Side-chain replacements in a minibinder against a CheW-like protein

The target was a CheW-like domain-containing protein from a Candidatus Stahlbacteria bacterium, or possibly one domain of it. Its site combined strands, loops and a short stretch of helix.

Target sequence: MKYLICRIGKTNLAFQIENVEGVLEEVKIVPVPKAPEYVEGITNVRNQIVSVISLAKLLKKDLKTGQKWILIVEDNNRFICEIDEVGDLINVEETTPVKGKPGIIVSTIERGGEIYSVIDPRKITRG

Starting binder, 86 residues: SINNLIFILPLILNAIQEGDEELAEEYIAILILLNPETTGEQLLSFFKKRSKKDKKVFKKAFLKVIKKYPEYKKQMQEVIEALEKD

The predicted pose of the binder on its target:
């Protein structure tokens, strides 16, 4: 299965490539009254209004530079998350599920001495 | 259910159904300012599907937005005309 890797601070992340529609570098975020805690606001992407979700807050991590946004799709639901870097596409045969009840990180990939946390977009949108 | 996404039209609907004209105005303004090229068609379709009661609340909120941001009046003209006929 193919994953796009990315990073927030020193934390390595992975998304299944079928959930990644692109990476953006300029985003105008508009705050929305009574938005959920982890929602920064909304933006316009190719004439579609999409939510801006703070992956950093969900992970309790800090962005280093930020200013890149990964555009995620899951079951026709689109949102963007700010990240520090976009890495390579990697192909792995299996991942190691996290122990216990998963949060937004559902599994890990160990490769080249690095550990990548696999994010499930459904856990981001549905809690 | 989907808890961490914003769907702006449902937010407008909830605000007008609660009679919260000020909140509805804020959401309508956000949509117009962020996506003026397509918002007219979206709001027109939204308005036509509303009950008579909800149309009245929407009309008040929407006209306040246009008064505040008259530079978008042309792009919202079909909505304005629909409000005047209703």
């Amino acid at each position: 299965m193919k994953y796009l890797i990315c990073r927030i601070g020193k934390t390595n992340l992975a998304f299944q490539i079928e959930n990644v529609e692109g990476v953006l570098e300029e985003v105008k975020i508009v705050p929305v009254p009574k938005a959920p805690e982890y929602v920064e606001g909304i933006t316009n992407v190719r004439n579609q209004i999409v939510s801006v979700i703070s992956l950093a807050k969900l992970l309790k991590k800090d962005l280093k530079t930020g200013q890149k946004w990964i555009l995620i799709v899951e079951d026709n639901n689109r949102f963007i998350c700010e990240i520090d870097e976009v890495g390579d596409l990697i192909n792995v045969e299996e991942t190691t599920p996290v122990k216990g009840k998963p949060g937004i990180i559902v599994s890990t990939i160990e490769r080249g001495g690095e550990i990548y946390s696999v994010i499930d977009p459904r856990k981001i949108t549905r809690g | 259910s989907i808890n961490n996404l914003i769907f702006i039209l449902p937010l407008i609907l909830n605000a007008i159904q609660e009679g919260d004209e000020e909140l509805a105005e804020e959401y309508i303004a956000i949509l117009i300012l962020l996506n003026p090229e397509t918002t007219g068609e979206q709001l027109l379709s939204f308005f036509k599907k509303r009950s008579k009661k909800d149309k009245k609340v929407f009309k008040k909120a929407f006209l306040k937005v246009i008064k505040k941001y008259p530079e978008y009046k042309k792009q919202m003209q079909e909505v304005i005309e629909a409000l005047e006929k209703d």

Every structure and binding outcome here came from prediction, and none was measured. Each variant was made from, and compared with, the best design so far, called the baseline.

The first replacement, N3W, changed a binder loop asparagine that hydrogen-bonded to the backbones of target T125 and R126. Following it, the binder was predicted to bind far less tightly. No reliable pose emerged, so perhaps the loop could not accommodate a bulky indole.

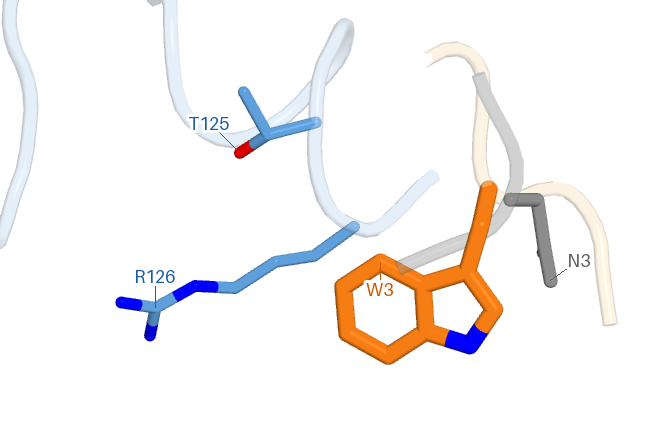
N3W near target T125 and R126, with the old side chain gray, the new one orange and target residues blue. Each close-up shows one of several predicted models, with close polar atoms joined by dashes; only those that persist from model to model count as bonds in the text.

I2N changed the neighboring isoleucine, which only grazed target N77, T125 and R126. It seemed neutral for predicted binding and was not kept. The asparagine hydrogen-bonded to target R78, and binder N4 and L11 gained packing, without evident net benefit.

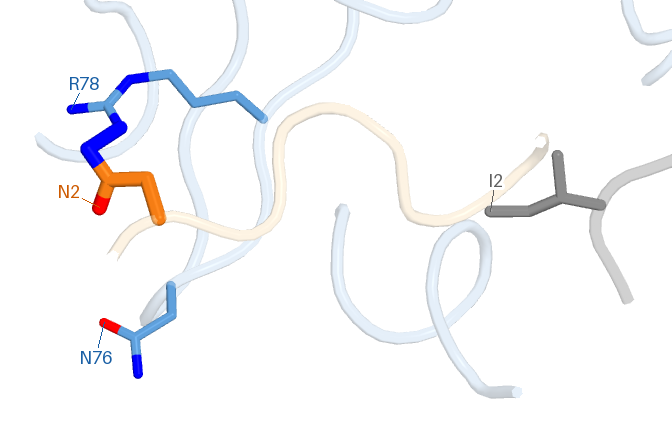
I2N near target N76 and R78, with the old binder overlaid on the new pose.

I2Y put an aromatic ring in place of that same loosely engaged isoleucine. Set against the baseline, this variant was a stronger predicted binder and was carried forward. The tyrosine lay against target V73, N76 and R78, while binder N4 gained contacts with target I49 and R78. The ring probably covered surface that neither isoleucine nor asparagine could.

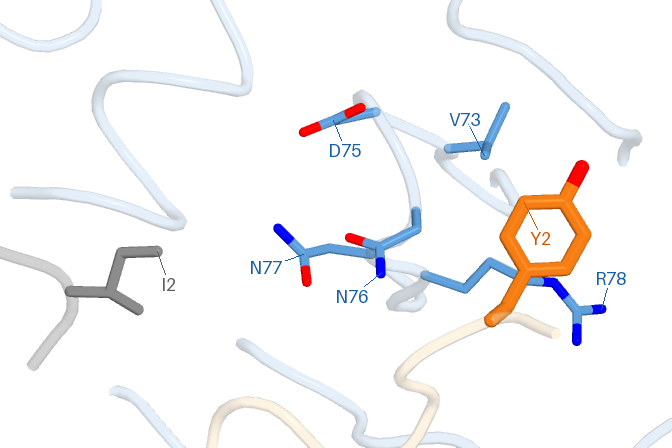
I2Y near target V73, N76 and R78, with the old binder overlaid on the new pose.

L31A shortened a leucine in the binder's second helix that rested on target I49. It made the modelled binder far less sticky. The pose became uncertain, suggesting that a methyl group could not supply the hydrophobic support needed here.

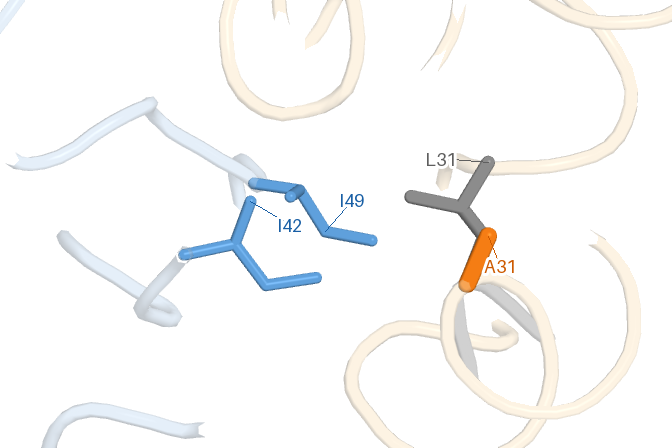
L31A near target I42 and I49, with the variant overlaid on the earlier pose.

F7Y added a hydroxyl to a first-helix phenylalanine nestled among target Y38, V39, S51, I53, F79, I124 and T125. Afterward, much looser binding was predicted. The pose shifted, the new tyrosine hydrogen-bonded to target N77, and binder Y2 lost its packing. The largely nonpolar pocket apparently tolerated the hydroxyl poorly.

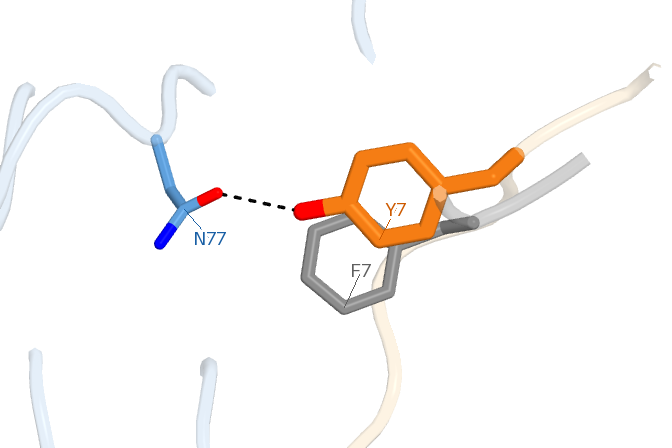
F7Y near target N77, with the old binder overlaid on the new pose.

L34M exchanged a second-helix leucine touching target I42, T43, N44 and I49. It appeared to help computed binding and joined the baseline. Methionine still met target I42, T43 and I49, reached V30 as well, and made a backbone hydrogen bond to N44. Its longer, flexible chain likely fitted this patch better.

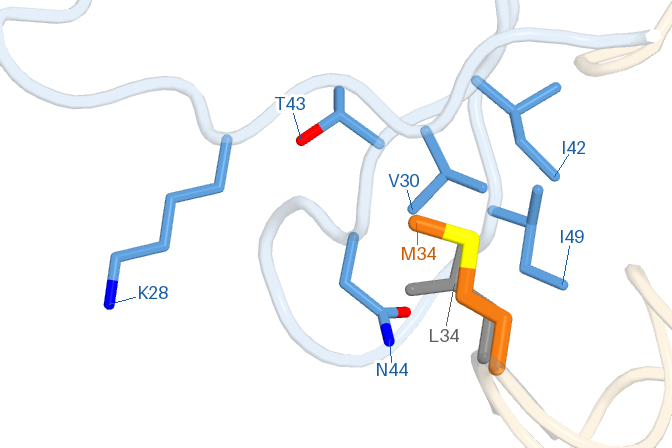
L34M among target V30, I42, T43, N44 and I49.

T38E placed a negative charge where a binder loop threonine brushed target N47 and Q48. This variant was a weaker predicted binder than the baseline. Glutamate leaned on target Q48 and I49 and hydrogen-bonded to the latter's backbone. Those gains did not explain the decline, though stripping water from a charge may have been costly.

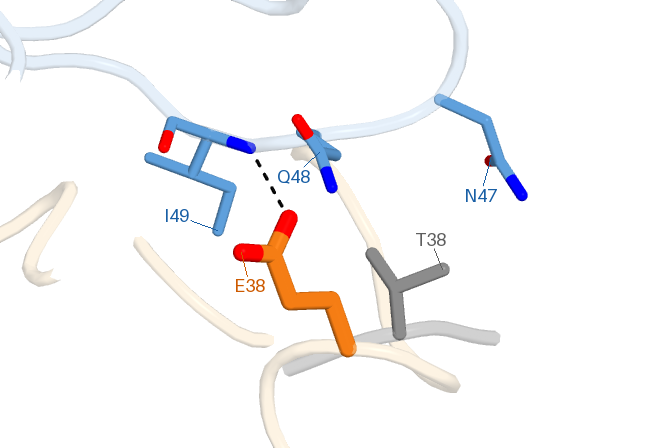
T38E beside target N47, Q48 and I49.

F7Y was then tried on the baseline containing M34, where the phenylalanine occupied the same pocket. The replacement again left the modelled binder far less sticky. This time the ring stayed put and its residue hydrogen-bonded to the backbone of target I124, but lost packing against T125. That bond probably failed to repay burying a polar group.

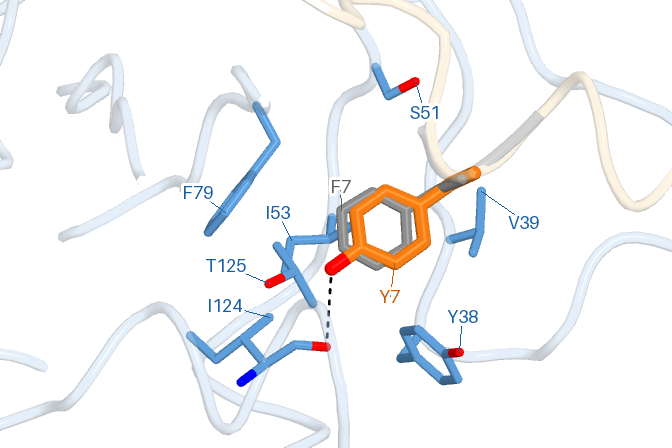
F7Y among target Y38, V39, S51, I53, F79, I124 and T125.

T39I changed a third-helix threonine that scarcely reached target I49. Following it, the binder was expected to bind more tightly, and it became the baseline. Isoleucine settled against target I49, plausibly because trading a hydroxyl for extra hydrocarbon suited that nonpolar neighbor.

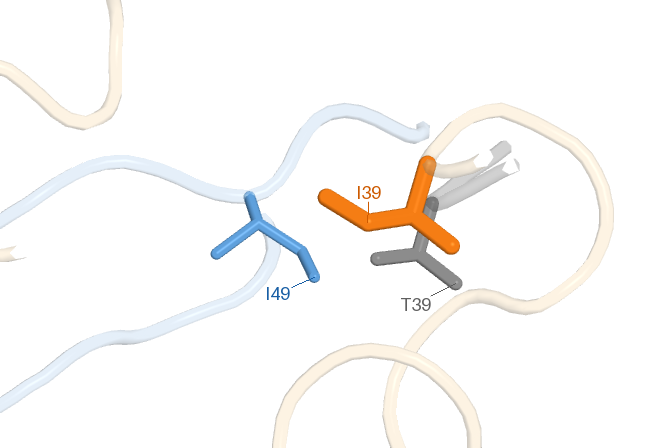
T39I beside target I49.

I6L altered a first-helix isoleucine that by now lay against target N77 and T125. It seemed to hurt predicted binding. Leucine kept both contacts, but binder F7 lost touch with target T125, so moving the branch point may have disturbed the adjacent ring.

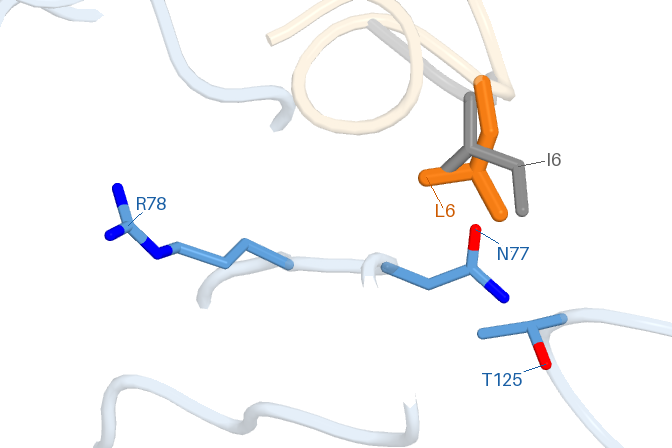
I6L near target N77, R78 and T125.

Q42S shortened a third-helix glutamine that skimmed target Q48. Compared with the baseline, the variant was computed to be a weaker binder. Serine made no consistent target contact. So small a loss explained little, although serine's lower helix preference may have mattered.

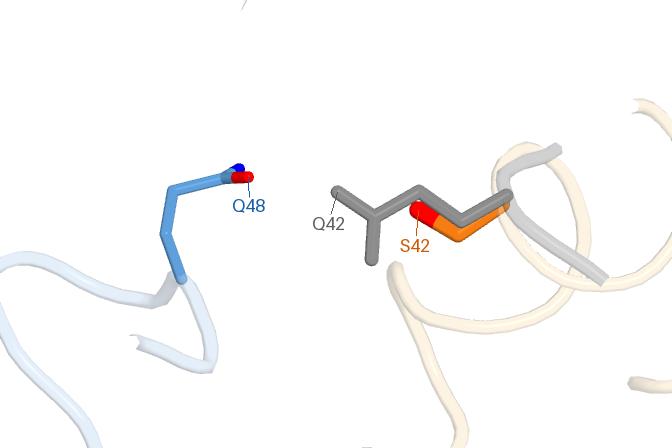
Q42S near target Q48.

I8H replaced a first-helix isoleucine seated on target V32 and I42. It rendered the binder much less sticky in the prediction. No dependable pose remained, presumably because a polar imidazole matched those aliphatic side chains poorly.

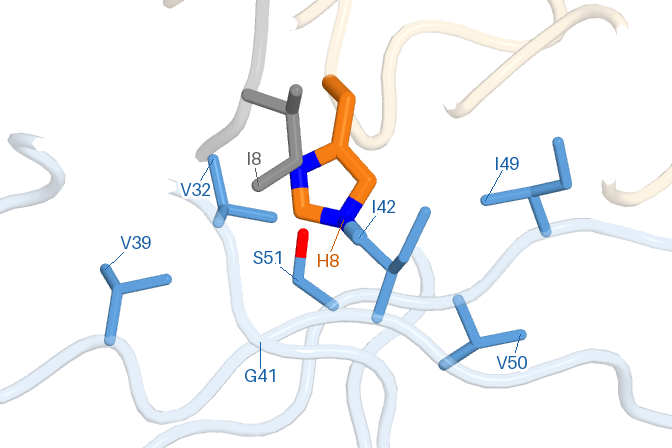
I8H near target V32, I42 and surrounding residues.

N4R changed a binder loop asparagine that hydrogen-bonded to target Q48 and R78, touched V50 and R78, and paired backbones with S51. After this replacement, predicted binding was far weaker. Arginine retained the packing and backbone pairing but lost the bonds to target Q48 and R78. That loss, perhaps compounded by repulsion from the target arginine, was the likely cause.

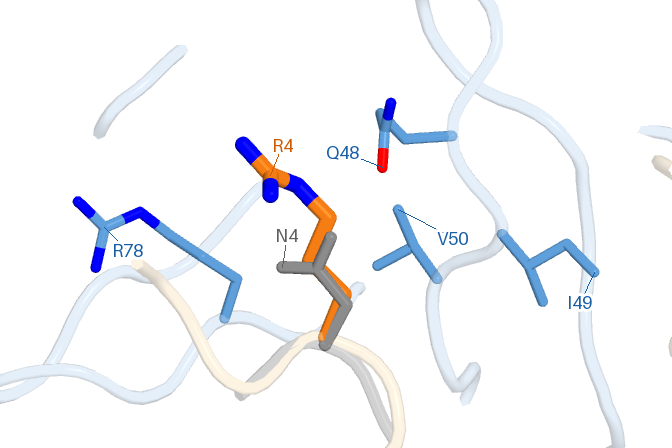
N4R among target Q48, I49, V50 and R78.

E37H swapped a binder loop glutamate in marginal contact with target N47. It looked neutral for computed binding, and the baseline stood. Histidine found no lasting partner on the target, suggesting that this position contributed little.

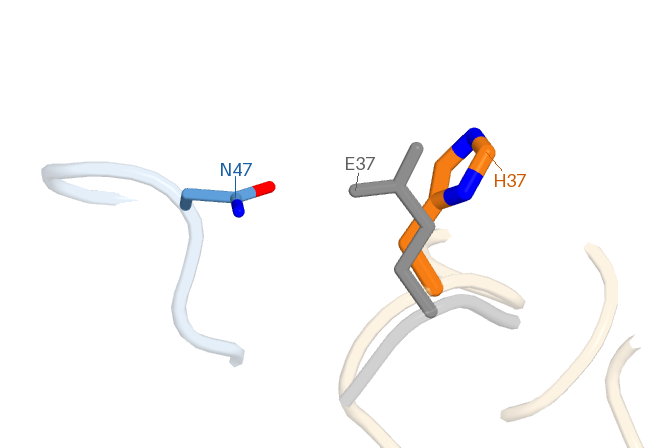
E37H near target N47.

M34V shortened the binder methionine spanning target V30, I42, T43 and I49. Set against the baseline, this variant was a weaker predicted binder. Valine lost target T43, although other binder residues gained contacts. A short chain branching beside the backbone probably could not cover the whole patch.

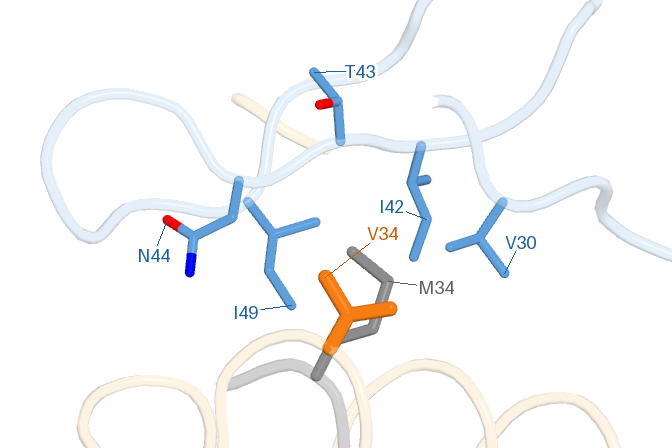
M34V among target V30, I42, T43, N44 and I49.

L5F enlarged a binder loop leucine that touched target I49. It made the modelled binder far less sticky. Phenylalanine still met target I49, but binder I39 no longer did, and binder N35 lost hydrogen bonds to target N44 and N47. The ring may have crowded these neighbors away.

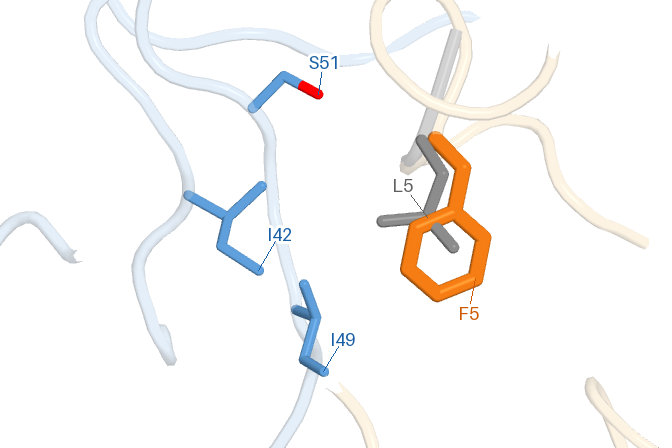
L5F near target I42, I49 and S51.

M34I revisited the methionine lying across target V30, I42, T43 and I49. Following it, the binder was predicted to hold on far less tightly. Isoleucine lost both the contact with target T43 and the backbone hydrogen bond to N44. As with valine, branching at the beta carbon seemed a poor fit.

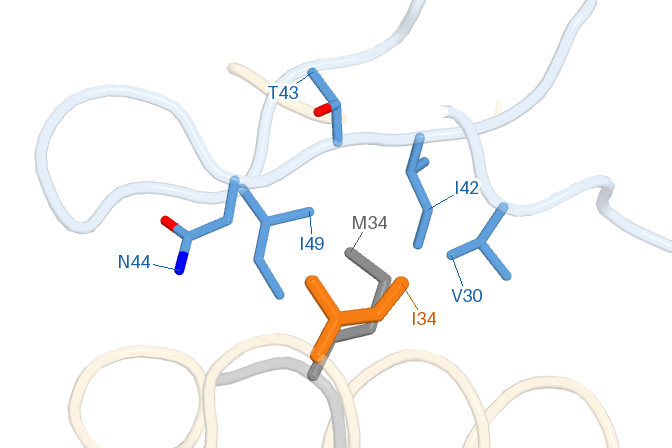
M34I among target V30, I42, T43, N44 and I49.

N4S trimmed the binder asparagine that bridged target Q48 and R78. It appeared to hurt predicted binding. Serine kept the backbone pairing with target S51 and bonded to the backbone of I49 but, like arginine, lost the bridge. Asparagine's amide, both a donor and an acceptor, probably suited that geometry best.

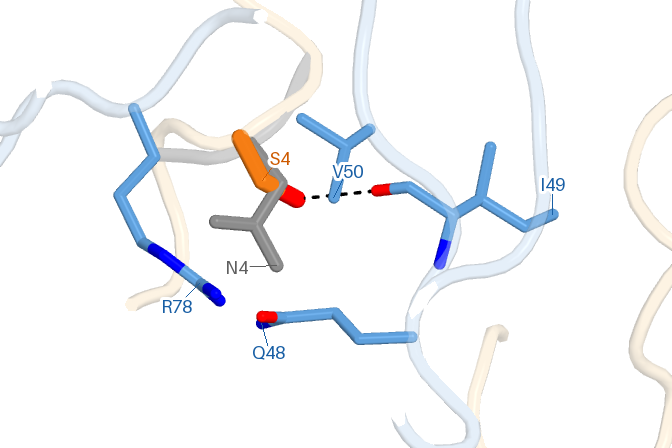
N4S among target Q48, I49, V50 and R78.

The best design overall was I2Y+L34M+T39I. It was predicted to bind far better than the start, with a confidently modelled interface.

Final sequence: SYNNLIFILPLILNAIQEGDEELAEEYIAILILMNPETIGEQLLSFFKKRSKKDKKVFKKAFLKVIKKYPEYKKQMQEVIEALEKD

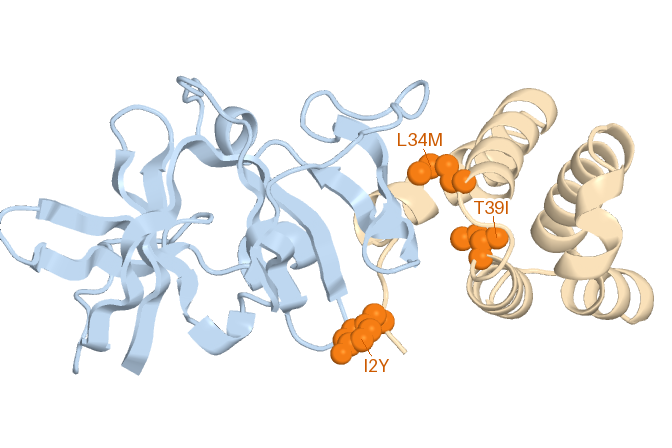
The final complex, with the target pale blue, the binder pale orange and the I2Y+L34M+T39I side chains as orange spheres.

The predictions favored a closely fitted hydrophobic center: phenylalanine at binder position 7 in the pocket around target V39 and F79, isoleucine beside it at 6, and isoleucine at 8 against target V32 and I42. Binder L5, L31 and I39 supplied aliphatic packing around target I49, flexible M34 reached target V30 and T43, and Y27 lay on target V32 and P33. Around that center, they favored an aromatic side chain at binder position 2 against target N76 and R78, with hydrogen bonds from binder N3, N4 and N35.

They disfavored polar groups at binder positions 7 and 8, bulky rings at 3 and 5, beta branching at 34, shortening at 31 and 42, glutamate at 38, and loss of the amide at 4.